Side-chain swaps in a minibinder for an Arcicella TY-Chap protein

The target was the TY-Chap N-terminal domain-containing protein from Arcicella.

Target sequence: MNTALIKIAINKILKEGGDSNYFVIDITKDYYIQAASSKGAEDVFCEAVSNQYLSKESKLSEEQLAKLKQIGWNTPTENNVNFFIERPANNNAAIEALANFISTTISTVYSTDALSKESFQFHLA

Starting binder sequence: MSEVERLNLTEEEKRIYRKIKKALARSPRLEKLLNREQVERAVKAVLRNIGLDPNDEELVEKFVEAVREGLREGLTKEEIAERLIKVYVEASR

Predicted structure:
Amino acid sequence: MNTALIKIAINKILKEGGDSNYFVIDITKDYYIQAASSKGAEDVFCEAVSNQYLSKESKLSEEQLAKLKQIGWNTPTENNVNFFIERPANNNAAIEALANFISTTISTVYSTDALSKESFQFHLA
Amino acid sequence: MSEVERLNLTEEEKRIYRKIKKALARSPRLEKLLNREQVERAVKAVLRNIGLDPNDEELVEKFVEAVREGLREGLTKEEIAERLIKVYVEASR
């Protein structure tokens, strides 16, 4: 369910809109993953919210931070202030792999398995 | 005619505008920013990503204020990008 919805979202920002496409997955009221790309691009830039943008009560634990790194997310930098990664998306297998990567992150770091279409916000421009 | 069209952007300014839009698409969710310091961090990252000086205190302050004002008005990232190119043009011309 989650992987299928995420694949659809990835395809949408690669195939529709313009140069500044992105979607947001609202995992909880506080946690999100965002993916950005352009129509016709071969890569997708993803980010997951970091503690510097979370309230005190929503801070990720050291265990959650370690899981983000273990899964493969890069830690924040001055240029990329959230956890981030850039992945190929130039074929169906690459898109499937990225969707699985995002789905794994959601289930293992945030302990949430119940996404729906309403969890996704699209911005195509 | 939109506000951006009235600016009569040069080709270089159009390039900066496109970079602003892309950088905002890759930035934190603006509506979830809790305070000025978080906005400032996001703005400095945008400036770095588009090749402008994140230590230009005047430009940073103007960008921060434009973002915060846009958030109070409920503007989208695209609408905020329009505000930011206006700030850039006014500062650079």
């Amino acid at each position: 369910m989650n992987t299928a919805l995420i694949k659809i979202a990835i395809n949408k920002i690669l195939k529709e809109g313009g140069d500044s496409n992105y979607f947001v997955i609202d995992i909880t009221k506080d946690y999100y993953i965002q993916a950005a790309s352009s129509k016709g691009a071969e890569d997708v830039f993803c980010e997951a919210v970091s503690n510097q943008y979370l309230s005190k009560e929503s801070k990720l634990s050291e265990e959650q931070l370690a899981k983000l790194k273990q899964i493969g997310w890069n830690t924040p930098t001055e240029n990329n202030v959230n956890f981030f990664i850039e992945r190929p998306a130039n074929n169906n297998a690459a898109i499937e792999a990225l969707a699985n990567f995002i789905s794994t992150t959601i289930s293992t770091v945030y302990s949430t398995d119940a996404l729906s279409k309403e969890s996704f916000q699209f911005h195509l421009a | 005619m939109s506000e951006v069209e009235r600016l009569n952007l040069t080709e270089e300014e159009k390039r900066i505008y496109r970079k602003i839009k892309k950088a905002l698409a890759r930035s934190p969710r603006l509506e979830k920013l809790l305070n000025r310091e978080q906005v400032e961090r996001a703005v400095k990252a945008v400036l770095r990503n588009i090749g402008l000086d994140p230590n230009d205190e005047e430009l940073v302050e103007k960008f921060v204020e434009a973002v915060r004002e846009g958030l109070r008005e409920g503007l989208t990232k695209e609408e905020i990008a329009e505000r930011l190119i206006k700030v850039y043009v006014e500062a650079s011309r």

All structures and effects on binding here were computed predictions, not measurements.

We begin with A42V, in the binder's third helix, which raised predicted affinity. The backbone of Ala42 had hydrogen-bonded to target Tyr53, whereas valine rested against that residue. Binder Ala45 also gained contact with target Asn79, while binder Arg41 loosened from target Gln52. Extra nonpolar surface beside an aromatic ring probably outweighed the losses, and this design became the incumbent, the one to build on and beat.

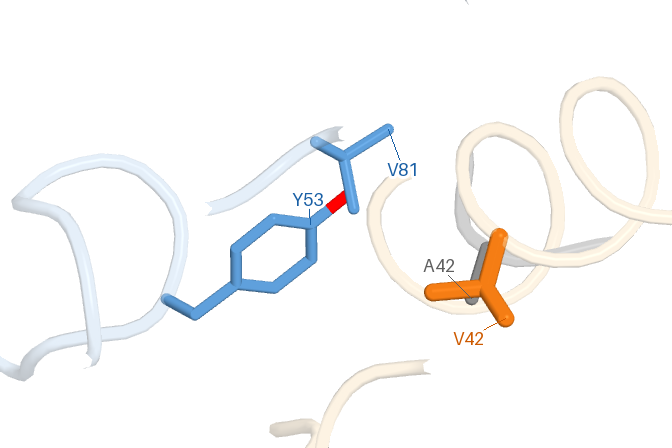
A42V beside target Tyr53 and Val81, with the old side chain gray, the new one orange and target residues blue. These views use one predicted model apiece and draw its polar contacts as dashes; only those that persist from model to model count as bonds in the text.

With A25Y/R48Q, predicted affinity was far lower. In the second helix, Tyr25 kept alanine's contacts with target Ser20 and Gln34 and added Tyr22. In the third, Gln48 still met target Asn79 but lost arginine's salt bridge and hydrogen bond to target Glu78. Losing that charge pair plausibly hurt, though the bulky tyrosine may have contributed.

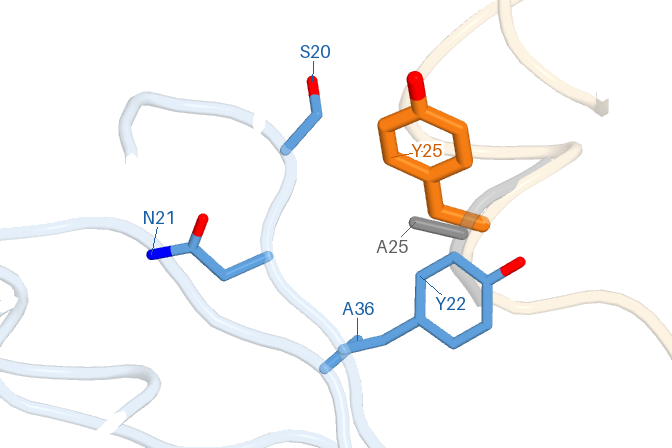
A25Y with target Ser20, Asn21, Tyr22 and Ala36.

E13Q/L34K left predicted affinity about the same. Binder position 13, in the second helix, had no lasting contact before or after, and loop residue Leu34 had only grazed target Ser55, which lysine did not hold. Little seemed to be at stake at either site, and the incumbent stayed.

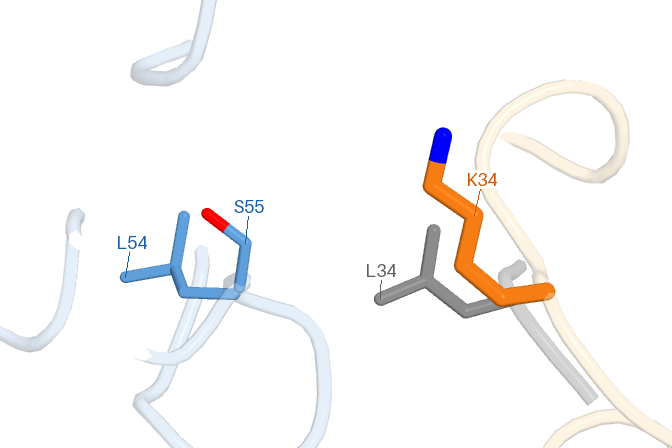
L34K near target Leu54 and Ser55.

Next came A25G/R29L, and predicted affinity fell sharply. Gly25 kept the backbone hydrogen bond to target Gln34 but lost touch with Ser20. In the following loop, Leu29 lay against target Val24 and Tyr32 as arginine had, but without the salt bridge to Asp26 or the backbone hydrogen bond to Tyr32. Either those missing polar links or glycine's tendency to loosen a helix could account for the drop.

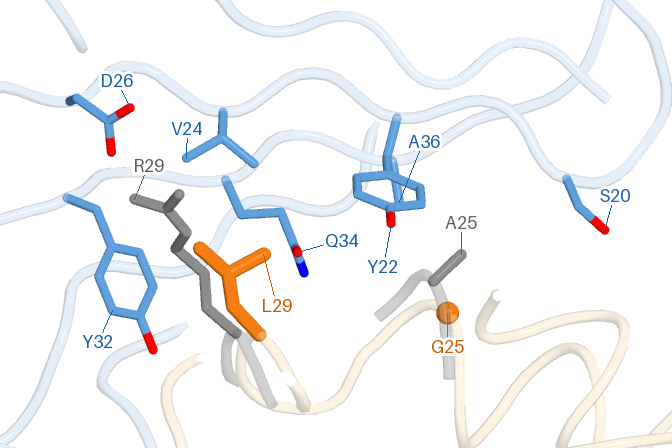
R29L and A25G with target Ser20, Val24, Asp26, Tyr32 and Gln34.

The single loop swap P28F made predicted affinity much lower. Pro28 had nestled against target Tyr53 and Val81. Phenylalanine kept Tyr53, gave up Val81, reached target Tyr32, Val49 and Asn82, and bonded through its backbone to Glu47. Those added contacts don't explain a loss. Perhaps proline's compact ring, which restricts the backbone, held the loop in a shape that suited the target.

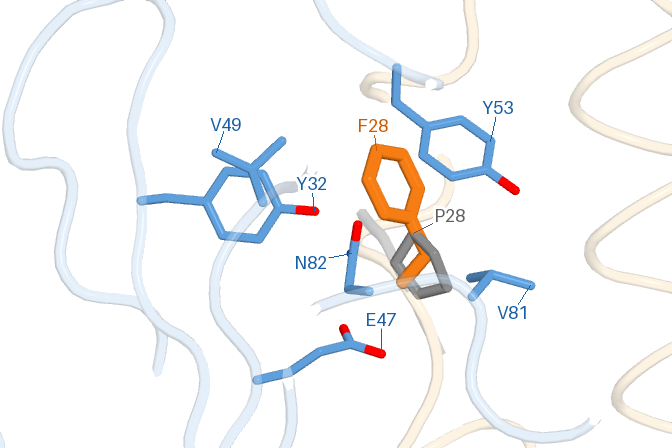
P28F among target Tyr32, Glu47, Val49, Tyr53, Val81 and Asn82.

For Q38T/K77I, predicted affinity came out far below the incumbent's. In the third helix, Thr38 stayed against target Tyr53 but lost glutamine's hydrogen bond to the backbone of target Gln52, presumably for lack of reach. In the fifth, Ile77 met target Tyr22 as lysine had. New contacts elsewhere, with target Asn82 and His123, evidently did not compensate, and the cost could not be assigned to either swap alone.

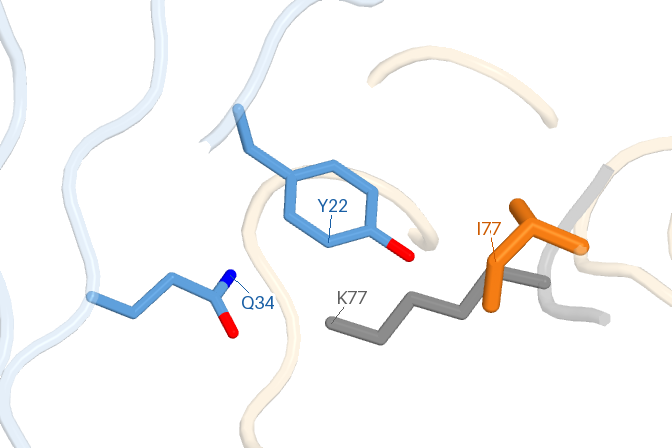
K77I beside target Tyr22 and Gln34.

A25L/P28K also gave far lower predicted affinity. This binder could not be placed reliably on the target, so there were no new contacts to interpret. Enlarging Ala25 beside target Ser20 might have disturbed the fit, as might putting a flexible, charged chain where Pro28 had met target Tyr53 and Val81.

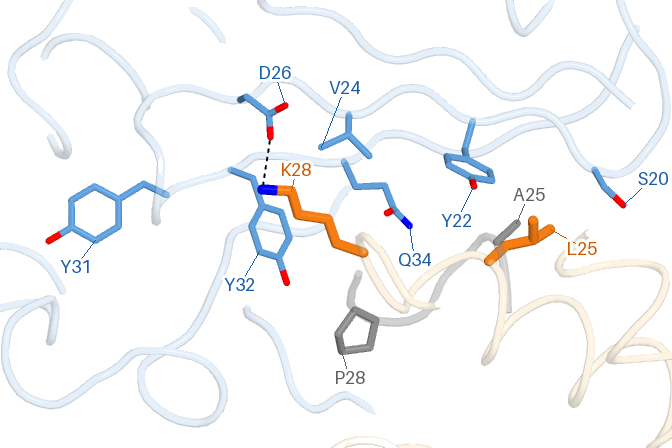
P28K and A25L with target Ser20, Tyr22, Val24, Asp26, Tyr31, Tyr32 and Gln34.

The design carrying R29Y/E78Q had lower predicted affinity. Tyr29 preserved arginine's contacts with target Val24 and Tyr32, backbone hydrogen bond included, and added a hydrogen bond to Gln121, but the salt bridge to target Asp26 was gone. Binder position 78, in the fifth helix, only skimmed target Ala125 either way. The lost salt bridge was the likelier cause, although the paired swaps left that unproven.

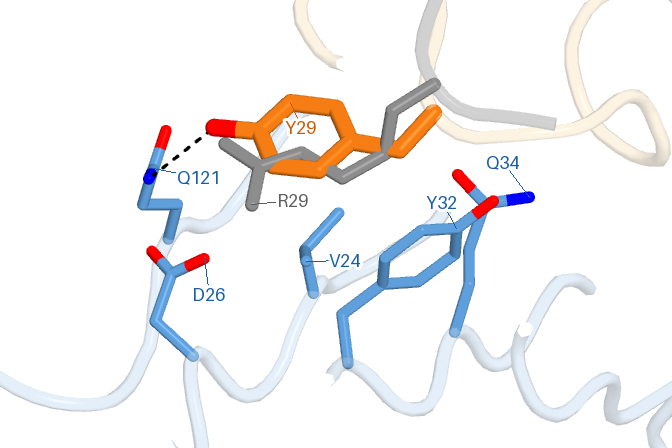
R29Y with target Val24, Asp26, Tyr32, Gln34 and Gln121.

After V46L, predicted affinity was essentially unchanged. Although the third helix lay along the target, neither valine nor leucine at this position made a persistent contact with it. One nonpolar side chain apparently served as well as the other, and the swap was not kept.

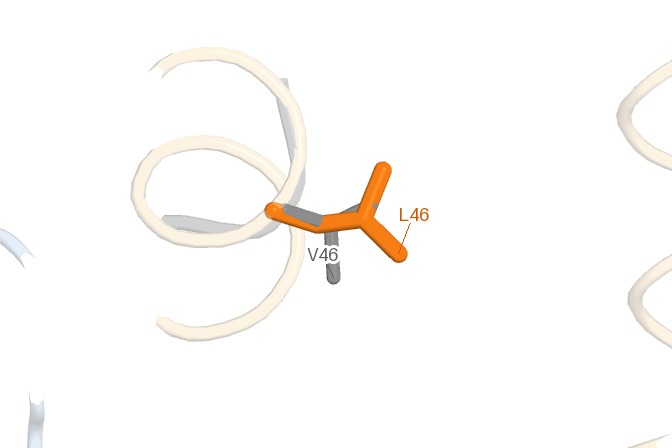
V46L, with no target residue close enough to be drawn.

A25R/V42L lowered predicted affinity by a wide margin. Arg25 retained the contacts with target Ser20 and Gln34 and spread onto Tyr22 and Ala36, while Leu42 only brushed target Tyr53, where valine had sat snugly. Leucine may have had an unsuitable shape, or arginine may have been too large for a site where the backbone came so close to the target.

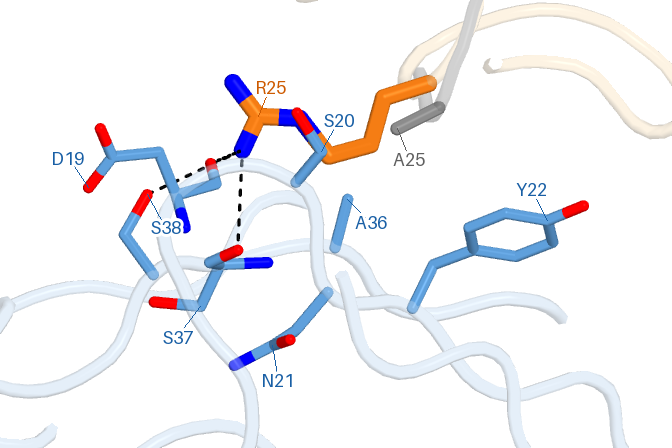
A25R among target Asp19, Ser20, Asn21, Tyr22, Ala36, Ser37 and Ser38.

With K21V, in the second helix, predicted affinity went down. Lysine and valine each made only glancing contact with target Ser20, so the contacts offered no explanation. Valine branches close to the backbone and generally suits helices less well than lysine, which may have mattered.

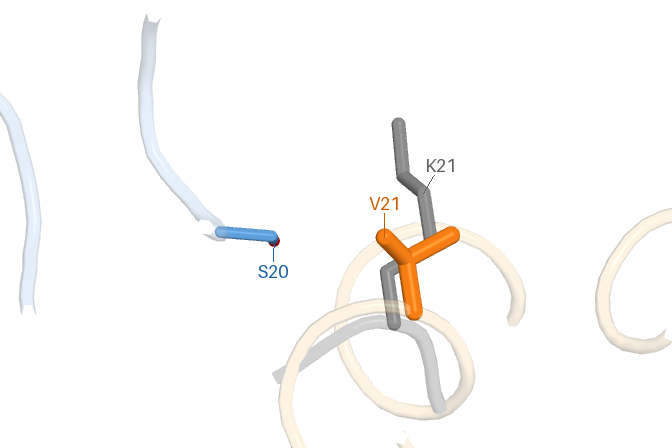
K21V near target Ser20.

R48T on its own yielded lower predicted affinity. Threonine remained against target Asn79 but lost every link to target Glu78, including the salt bridge and the hydrogen bond to its backbone. Recall that glutamine had shed the same links. Here no second swap clouded the comparison, which strengthened the inference that this acidic target loop favored a long, positive side chain.

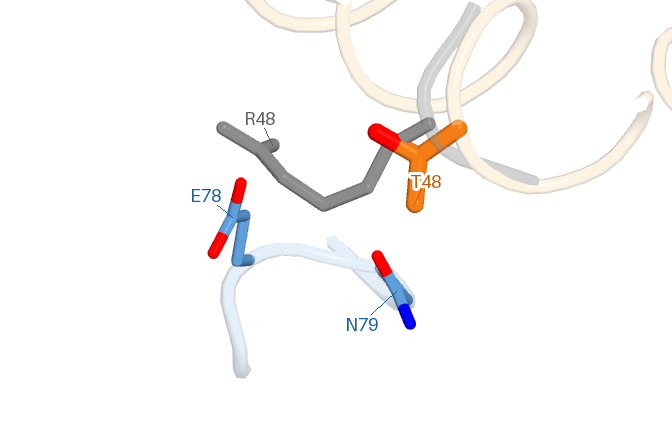
R48T beside target Glu78 and Asn79.

At the end of the second helix, R26Y sent predicted affinity far lower. In the incumbent, Arg26 leaned on target Phe45 and formed a salt bridge with target Glu86. Tyrosine kept Phe45 and added target Ala36, but lost the bridge. A neutral ring apparently could not replace a side chain that offered both a broad surface and a charge.

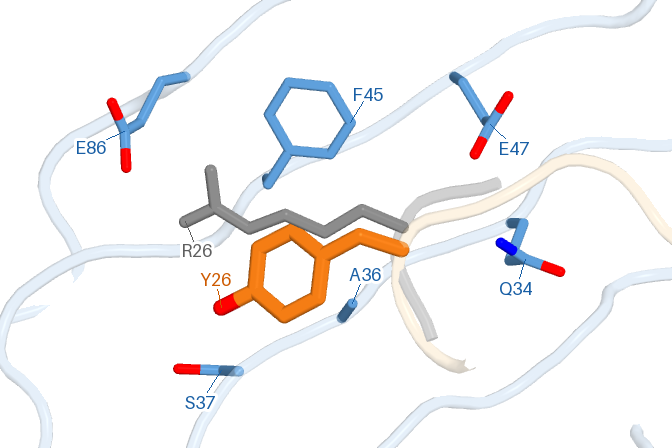
R26Y with target Gln34, Ala36, Ser37, Phe45, Glu47 and Glu86.

For R26N/L34R, predicted affinity was again much lower. No dependable bound arrangement emerged, so any reason was tentative. Short, neutral asparagine could not have reproduced arginine's salt bridge to target Glu86, and binder position 34 had earlier tolerated lysine. That pointed toward position 26 without isolating it.

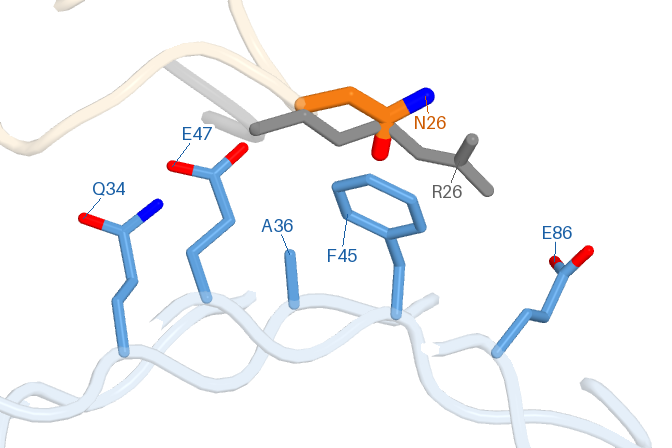
R26N with target Gln34, Ala36, Phe45, Glu47 and Glu86.

Then came K32F/R41A, and predicted affinity was higher. In the binder's loop, Lys32 had hydrogen-bonded to the backbone of target Lys29. Phenylalanine instead settled among target Asp30, Tyr32, Val49, Tyr53 and Leu54. Position 41, in the third helix, only grazed the target before and after, while binder Gln38 gained a backbone hydrogen bond to target Tyr53. Covering a largely nonpolar patch with a ring was a plausible source of the gain, though trimming Arg41 may also have helped. Both swaps joined A42V in the new incumbent.

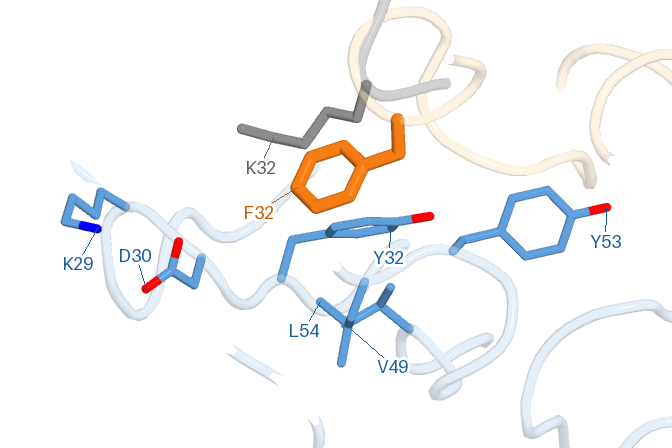
K32F among target Lys29, Asp30, Tyr32, Val49, Tyr53 and Leu54.

K86E, in the binder's fifth helix, kept predicted affinity roughly level. Neither side chain steadily engaged the target, which probably explained why reversing the charge mattered so little. The incumbent remained.

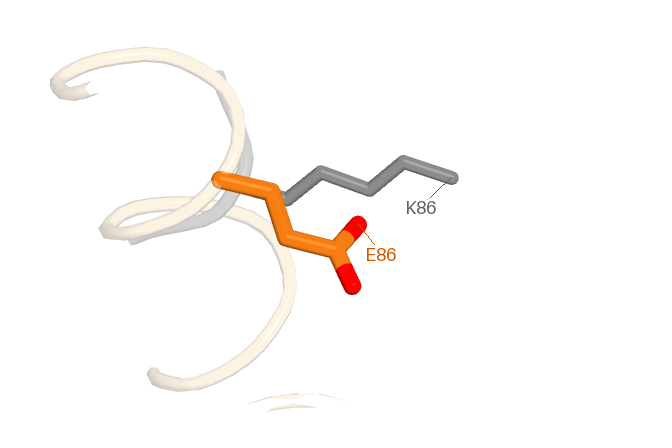
K86E in the binder, with no target residue near enough to show.

The best design overall was therefore K32F/R41A/A42V, with a confidently modelled interface and far higher predicted affinity than the start.

Final binder sequence: MSEVERLNLTEEEKRIYRKIKKALARSPRLEFLLNREQVEAVVKAVLRNIGLDPNDEELVEKFVEAVREGLREGLTKEEIAERLIKVYVEASR

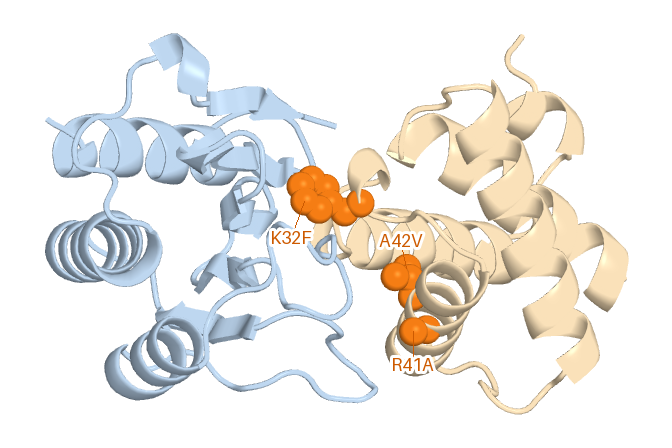
The whole final complex, with the target pale blue, the binder pale orange and the side chains changed by K32F/R41A/A42V as orange spheres.

So what did this target want from a binder? The predictions favored well-fitted nonpolar side chains around target Tyr53: proline at binder position 28, phenylalanine at 32 and valine at 42, with alanine sufficient at 41. Around that core they favored arginines facing acidic residues. Binder Arg29 paired with target Asp26, and binder Arg48 with target Glu78. Binder Arg26 lay on target Phe45, although its salt bridge to target Glu86 did not appear in the final model. The favored design also kept a small alanine at 25 and a hydrogen-bonding glutamine at 38, but these, like Arg29, were only ever changed alongside another residue.

The predictions argued against replacing those arginines with neutral residues, giving up the loop proline, or putting valine at 21, while swaps at 13, 34, 46 and 86 offered no gain. Bulk alone was a poor guide: aromatic rings at 26 and 28 reached new target residues and still lowered predicted affinity sharply. The ring in the favored design covered a nonpolar patch while leaving the proline and those arginines in place.